# Designing a nanobody against a DUF1902 protein

The target is a DUF1902 domain-containing protein from a Rhodothermaceae bacterium.

Target sequence: MARTYSVTISVYEDGTLAITDSDITGLIIEVSSTEELLAELPRVASELLRLNHGLTDKEIAEAALIPQIIPVDDSVHQQITTALLSLPRQLGACVDHSHSPQYA

Starting nanobody, numbered sequentially along the chain: EVQLQASGGGFVQPGGSLRLSCAASGATFSPGPAGWFRQAPGKEREFVSAILVRKRELHYYADSVKGRFTISRDNSKNTVYLQMNSLRAEDTATYYCAWSDKYYWSYEDLYWGQGTQVTVSS

In silico complex, binder last:
């Protein structure tokens, strides 16, 4: 049974993006670009699913994030929606390669 | 060195109120989120509430405390507060203040304070 978690992304007039609501308890992210959001959201969400929801690593890897965007205007909404297409359908697909290097 | 000092815990009857404070030294709360976790005996530490004041003031609450707890920050005192109203027995725990110097809350980036005990019992 796949686990899905909603993530509400509010976009502000100064270009700030913030997680303002979520099924993941304690999910707090404020960034200044979609690139930064894509780098940080899977890592932080995974950590909180372990910490606050008691999920195992396997359950986390199979979990999916469902984004909901609250835009400042239509052009920003489309830009953010397009950028978020790079967000993996499952958290396991976005293994944190930048923080989990292969053993030498 | 960043240090977080939590205070304001105590013994209170169900339905009562307490206000927790967390003061920081060695850094200011300004850039990152600060907030509270709690841990009851024999249980894992769980998120309670957080505040982020950067360009906007954002408040976060665990479902179990929404409507009863209010988080706030006084930047002039470098202090975060948790107003706890309508306290219940299940709120009994050691409350830990936490802060990140990033604009996201990764476990590896949290600074932790000492706990303050909150006990809710008749």

All structures and binding effects here are predicted rather than measured, and they may be mistaken.

## E108P

What does proline do at binder position 108, in CDR3? The design ranks about the same as the starting nanobody, which remains the reference. E108 hydrogen-bonds through its backbone to the target's helical E47, whereas proline, lacking a backbone NH, simply rests against it. That bond appears dispensable.

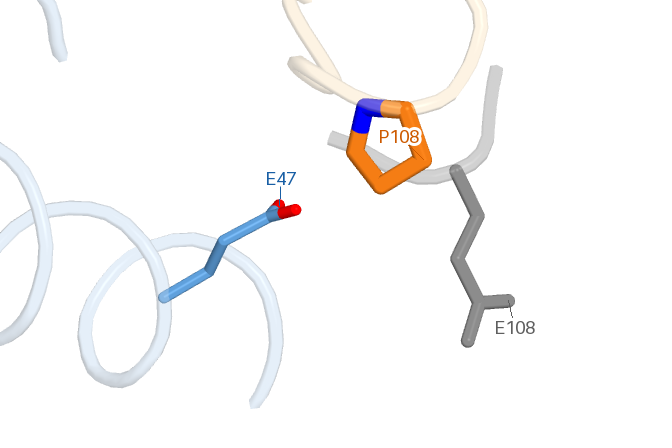
E108P beside target E47, with the old side chain gray, the new one orange and target residues blue. The close-ups each come from a single predicted structure, whose polar contacts are dashed; some don't hold up in repeat predictions, and the text doesn't count them.

## E108R

What if the charge there is reversed? Computed binding holds steady, and the reference stays. The backbone bond to target E47 disappears, and arginine only grazes target L51, forming no salt bridge.

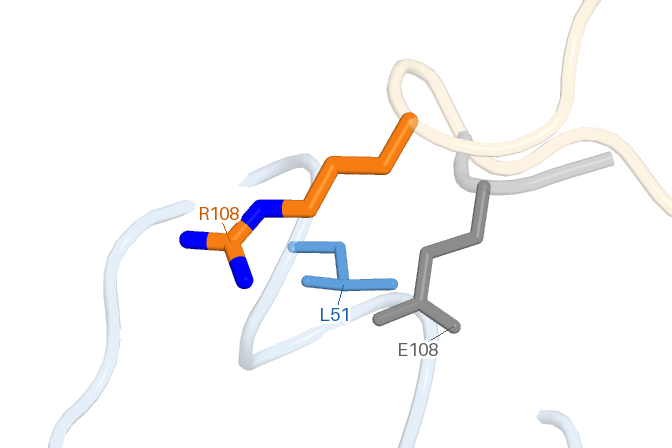
E108R near target L51, with the old binder overlaid on the new pose.

## L58Y

How does an aromatic ring fare at position 58 of CDR2? It ranks better, and this design becomes the reference. Leucine only brushes the target's strand residues Y12, A18, T20 and E30. Tyrosine lies against them and hydrogen-bonds to E30, although binder L52 loses its own contact with E30. The ring probably covers a surface that leucine cannot fill, while the hydroxyl suits its polar rim.

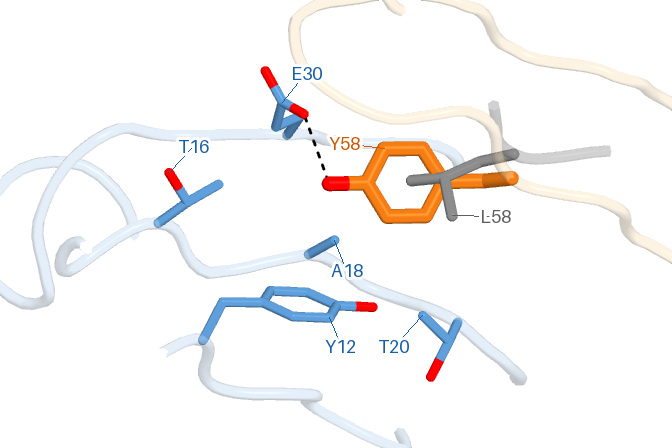
L58Y among target Y12, T16, A18, T20 and E30.

## R56I + E108Y

Can isoleucine in CDR2 and tyrosine in CDR3 stand in for charged residues? Computed binding drops sharply, and the complex can no longer be modelled reliably. In the reference, R56 leans on target Y12 and forms a salt bridge with target D14, while E108 touches target L51. Since position 108 tolerates other changes, losing the arginine is the likelier cause, though the pair does not isolate it.

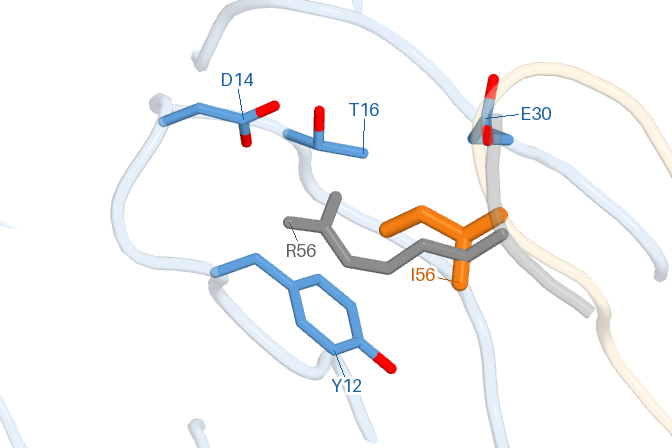
R56I near target Y12, D14, T16 and E30.

## H59F

What about phenylalanine next door to Y58? The ranking is essentially unchanged, and the replacement is not kept. Neither side chain at this CDR2 position makes lasting contact with the target. Elsewhere, binder K55 gains a hydrogen bond to target T16, and binder E108 approaches the like-charged target E47.

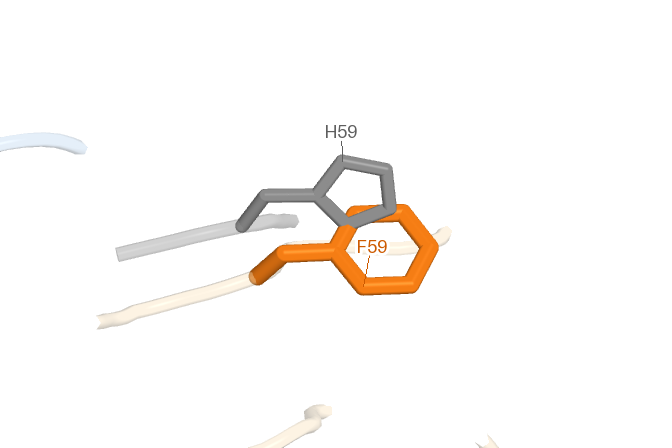
H59F, with no target residue close enough to draw.

## R54N + Y107I

How do smaller side chains in CDR2 and CDR3 compare? They rank level with the reference, which stays. N54 hydrogen-bonds to target E30, where arginine only rested against it. Y107 meets the target helix at L51 and N52, while I107 contacts E47, L48 and L51 and bonds to E47 through its backbone. The new contacts may simply substitute for the old.

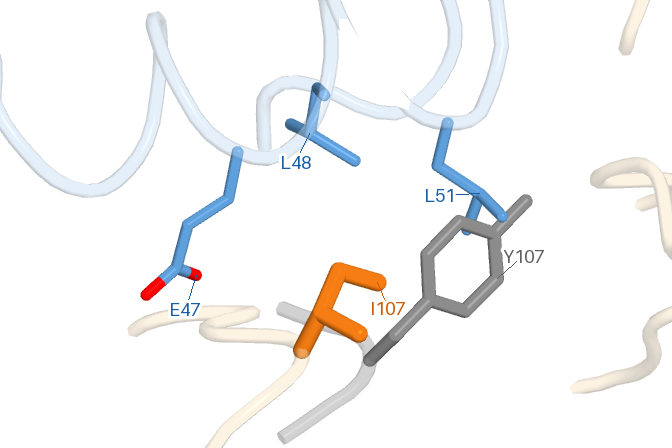
Y107I beside target E47, L48 and L51, with the old binder overlaid on the new pose.

## R54I + Y104M

What happens with nonpolar residues at 54 and, in CDR3, at 104? The design ranks worse. Isoleucine still touches target E30, but methionine trades the tyrosine's contact with target V44 for I29 and E40. Binder E108 also sits near target E47, as it does in designs that hold level. Neither replacement can be singled out.

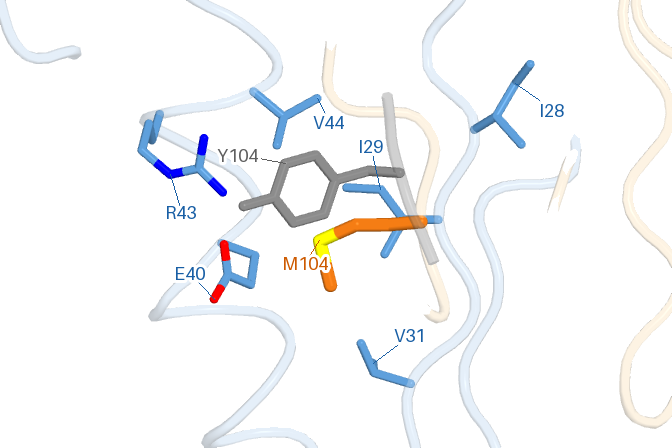
Y104M near target I29, E40 and V44, with the old binder overlaid on the new pose.

## L52N + W105S

And if hydrophobic residues in CDR2 and CDR3 turn small and polar? Computed binding falls a long way. N52 still meets target I28, but a polar amide is presumably a poorer partner than leucine for that greasy side chain. S105 gives up tryptophan's contacts with target G26 and I28 and hydrogen-bonds to the G26 backbone. Either replacement, or their combination, could be responsible.

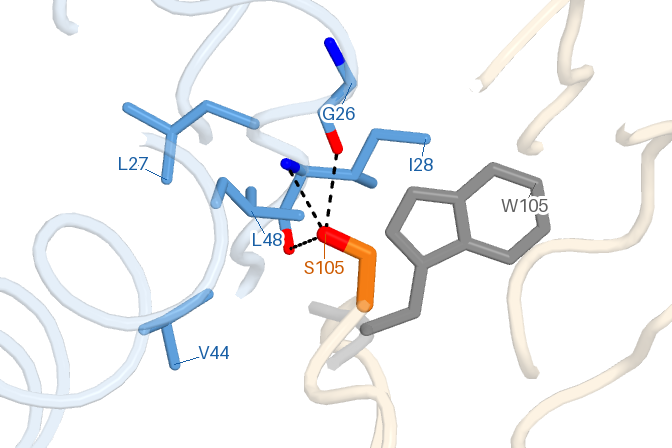
W105S near target G26, L27 and I28, with the old binder overlaid on the new pose.

## Y104T

Does position 104 need a large side chain? Evidently not in this reference, since threonine ranks about the same. It touches target I29 in place of V44, perhaps an even exchange of nonpolar contacts. Tyrosine is retained.

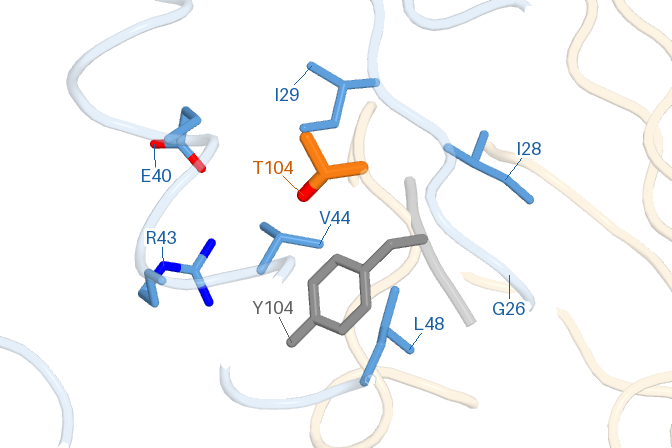
Y104T near target I28, I29 and V44.

## Y58K

Could lysine at 58 pair with the target's acidic E30? The design ranks far worse, with no trustworthy binding pose. It gives up the tyrosine that covers target Y12, A18 and T20 and bonds to E30. A flexible, charged chain seems a poor substitute for that flat ring.

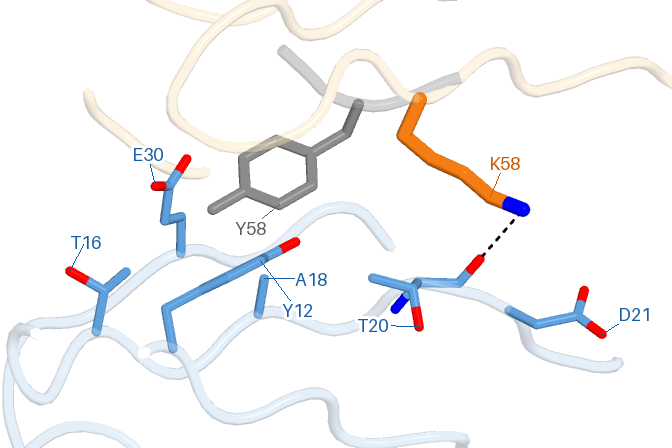
Y58K near target Y12, A18, T20 and E30.

## L52I + Y58M

How do isoleucine at 52 and methionine at 58 fare together? Computed binding goes down steeply, and the pose is again too uncertain to interpret. Isoleucine moves the branch of the side chain that meets target I28, while methionine has neither Y58's ring nor its hydroxyl for target E30. Losing tyrosine is a plausible cause, but L52I may contribute.

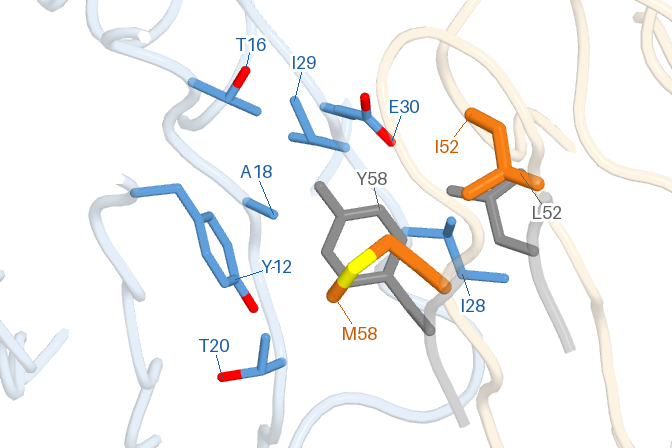
L52I + Y58M near target Y12, T20, I28 and E30.

## P33V + W105S

What happens when serine at 105 is paired with valine in CDR1? The design ranks far better and becomes the reference, carrying both replacements alongside Y58. Valine keeps proline's contact with target I28. Where tryptophan lay against target G26 and I28, serine hydrogen-bonds to their backbones, pairs its own backbone with that of I28, and touches target L48. Binder R54 also gains a bond to the backbone of target E30.

The smaller residue may let CDR3 settle closer to the target's main chain. Yet W105S also appears in the much poorer design with L52N, so its effect may depend on its neighbours, and neither replacement earns the credit alone.

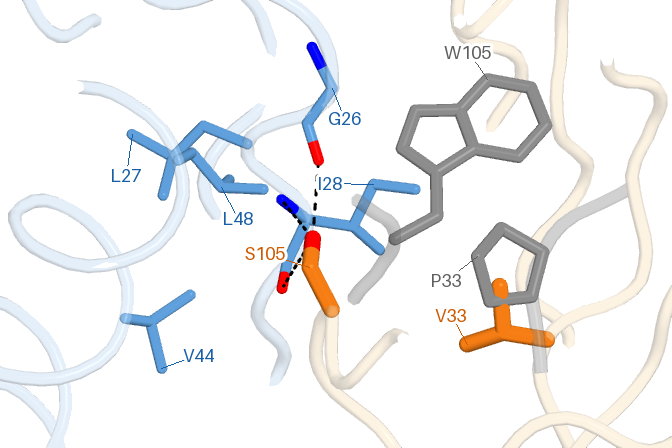
P33V + W105S near target G26, L27, I28, V44 and L48.

## Y104F

Does the hydroxyl of Y104 matter? Without it, computed binding goes down. Tyrosine sits against target I29 and V44, while phenylalanine only skims V44 and L48. Binder R54 loses its salt bridge to target E30, Y103 its backbone pairing with E30, and S105 its bond to target G26. The hydroxyl has no evident partner on the target, so it may help position the loop.

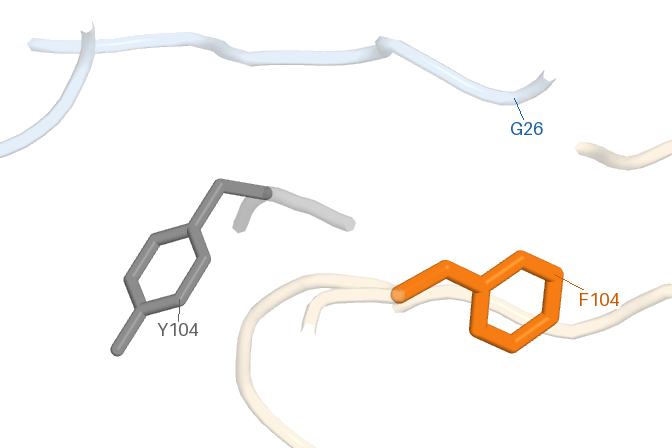
Y104F near target G26, with the old binder overlaid on the new pose.

## S106G

What does glycine do in the middle of CDR3? It ranks worse, although both residues only graze target E47. Binder S105 shifts its side-chain contact from target L48 to I28, binder K66 loses a salt bridge with target D21, and binder E108 nears E47. Local contacts explain little here, but glycine may loosen the loop.

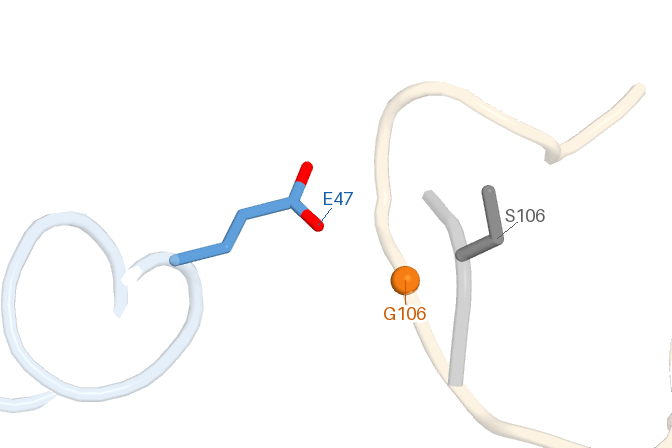
S106G beside target E47.

## R54G

What if position 54 loses its side chain altogether? Computed binding hardly moves, and the reference stands. R54 rests on target E30, forms a salt bridge with it and hydrogen-bonds to its backbone, while glycine scarcely reaches it. These attractive-looking contacts seem to add little, perhaps because other binder residues already engage E30.

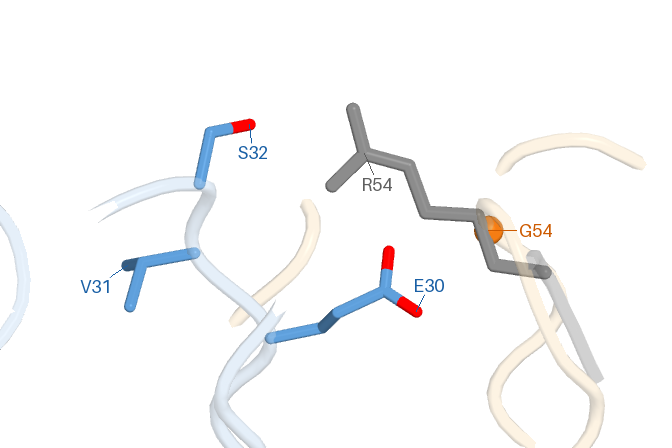
R54G near target E30, V31 and S32.

## Y58I + Y107R

Can isoleucine and arginine replace the tyrosines at 58 and 107? The design ranks far below the reference. I58 retains only target T20, giving up Y12, A18 and E30, and binder R56 loses its backbone bond to E30. R107 keeps target L51 and bonds to E47 through its backbone, but abandons L48 and N52. Both regions probably suffer, and new contacts from binder F47, Y60 and S106 do not compensate.

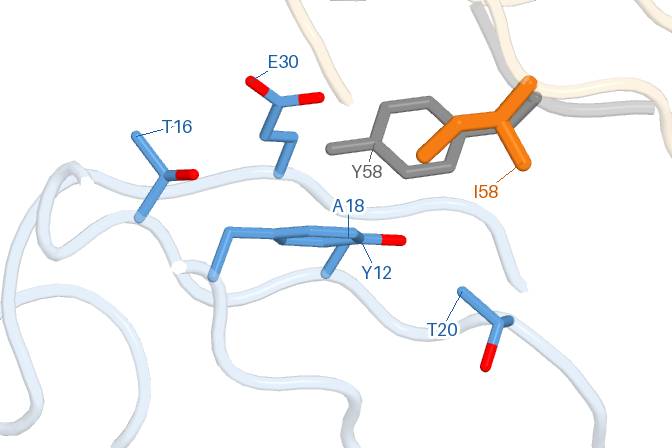
Y58I near target Y12, A18, T20 and E30.

## L52Y + Y104W

Is there room for more bulk at 52 and 104? Computed binding falls heavily. Y52 keeps target I28 but loses E30, and W104 leaves target I29 and V44 for I28. Binder V33 loses its contact with I28, and F47 its contact with target G26. With both large rings converging on I28, crowding is a reasonable guess.

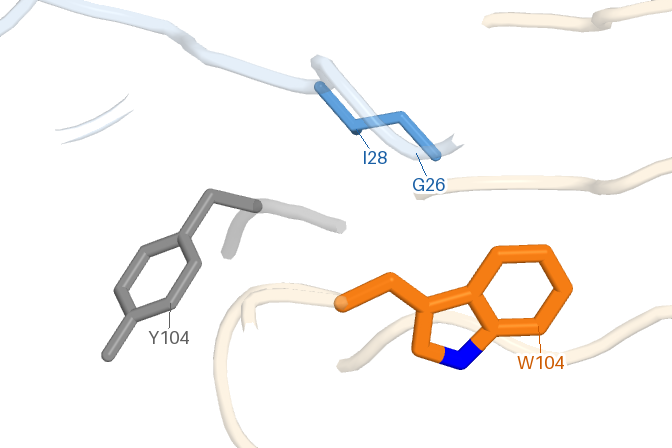
Y104W near target G26 and I28, with the old binder overlaid on the new pose.

## R56A

What does trimming R56 to alanine do? The design ranks much worse. Arginine lies against target Y12, forms a salt bridge with D14, hydrogen-bonds to T16 and bonds to E30 through its backbone. Alanine merely brushes E30. Binder K55 takes over the bridge to D14 without rescuing the design, suggesting that arginine's reach and shape matter as well as its charge.

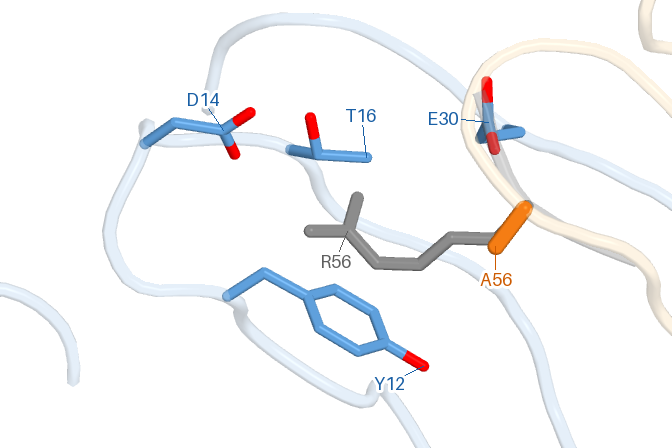
R56A near target Y12, D14, T16 and E30.

## R54G + Y58I

How does glycine at 54 combine with isoleucine at 58? Computed binding drops far below that of the reference. G54 hardly meets target E30, I58 contacts only target T20, and binder R56 loses its bonds to T16 and E30. Because R54G alone is neutral, Y58I is the likely cause, though tyrosine and arginine might also back each other up at E30.

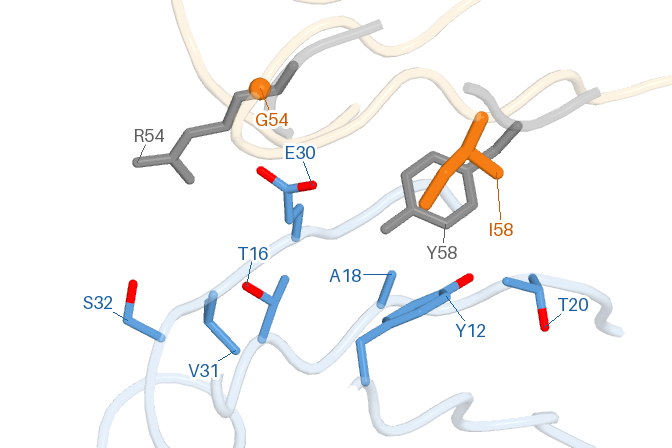
R54G + Y58I near target Y12, A18, T20, E30 and S32.

## What this target wants

The best design carries P33V + L58Y + W105S. It ranks far better than the starting nanobody, and its interface is predicted with confidence.

Final sequence: EVQLQASGGGFVQPGGSLRLSCAASGATFSPGVAGWFRQAPGKEREFVSAILVRKREYHYYADSVKGRFTISRDNSKNTVYLQMNSLRAEDTATYYCAWSDKYYSSYEDLYWGQGTQVTVSS

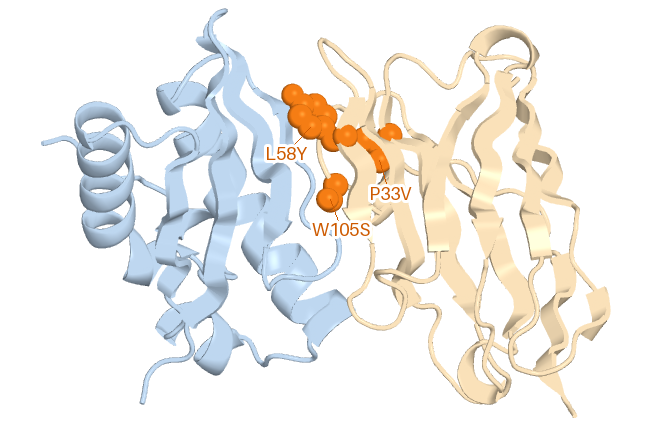
The final complex, with the target pale blue, the binder pale orange and the side chains that differ from the start as orange spheres.

The predictions favor a binder whose CDR2 covers the target's strands. Tyrosine at 58 spans target Y12, A18, T20 and E30, and arginine at 56 reaches Y12, D14 and T16. Every design that gives up either residue ranks far worse.

Around target I28, they favor modest hydrophobic side chains at binder positions 33 and 52, with serine at 105 bonding to the target backbone, a choice that succeeds here together with V33. In CDR3, Y104 and S106 are best kept over phenylalanine and glycine, while Y107 meets the helix at target L48, L51 and N52. Framework residues F47, Y60 and K66 complete the modelled interface, though they are never varied.

Binder positions 54, 59 and 108 tolerate the single replacements tried, without gain. The predictions argue against losing the ring at 58, shortening the side chain at 56, or enlarging 52 and 104 together.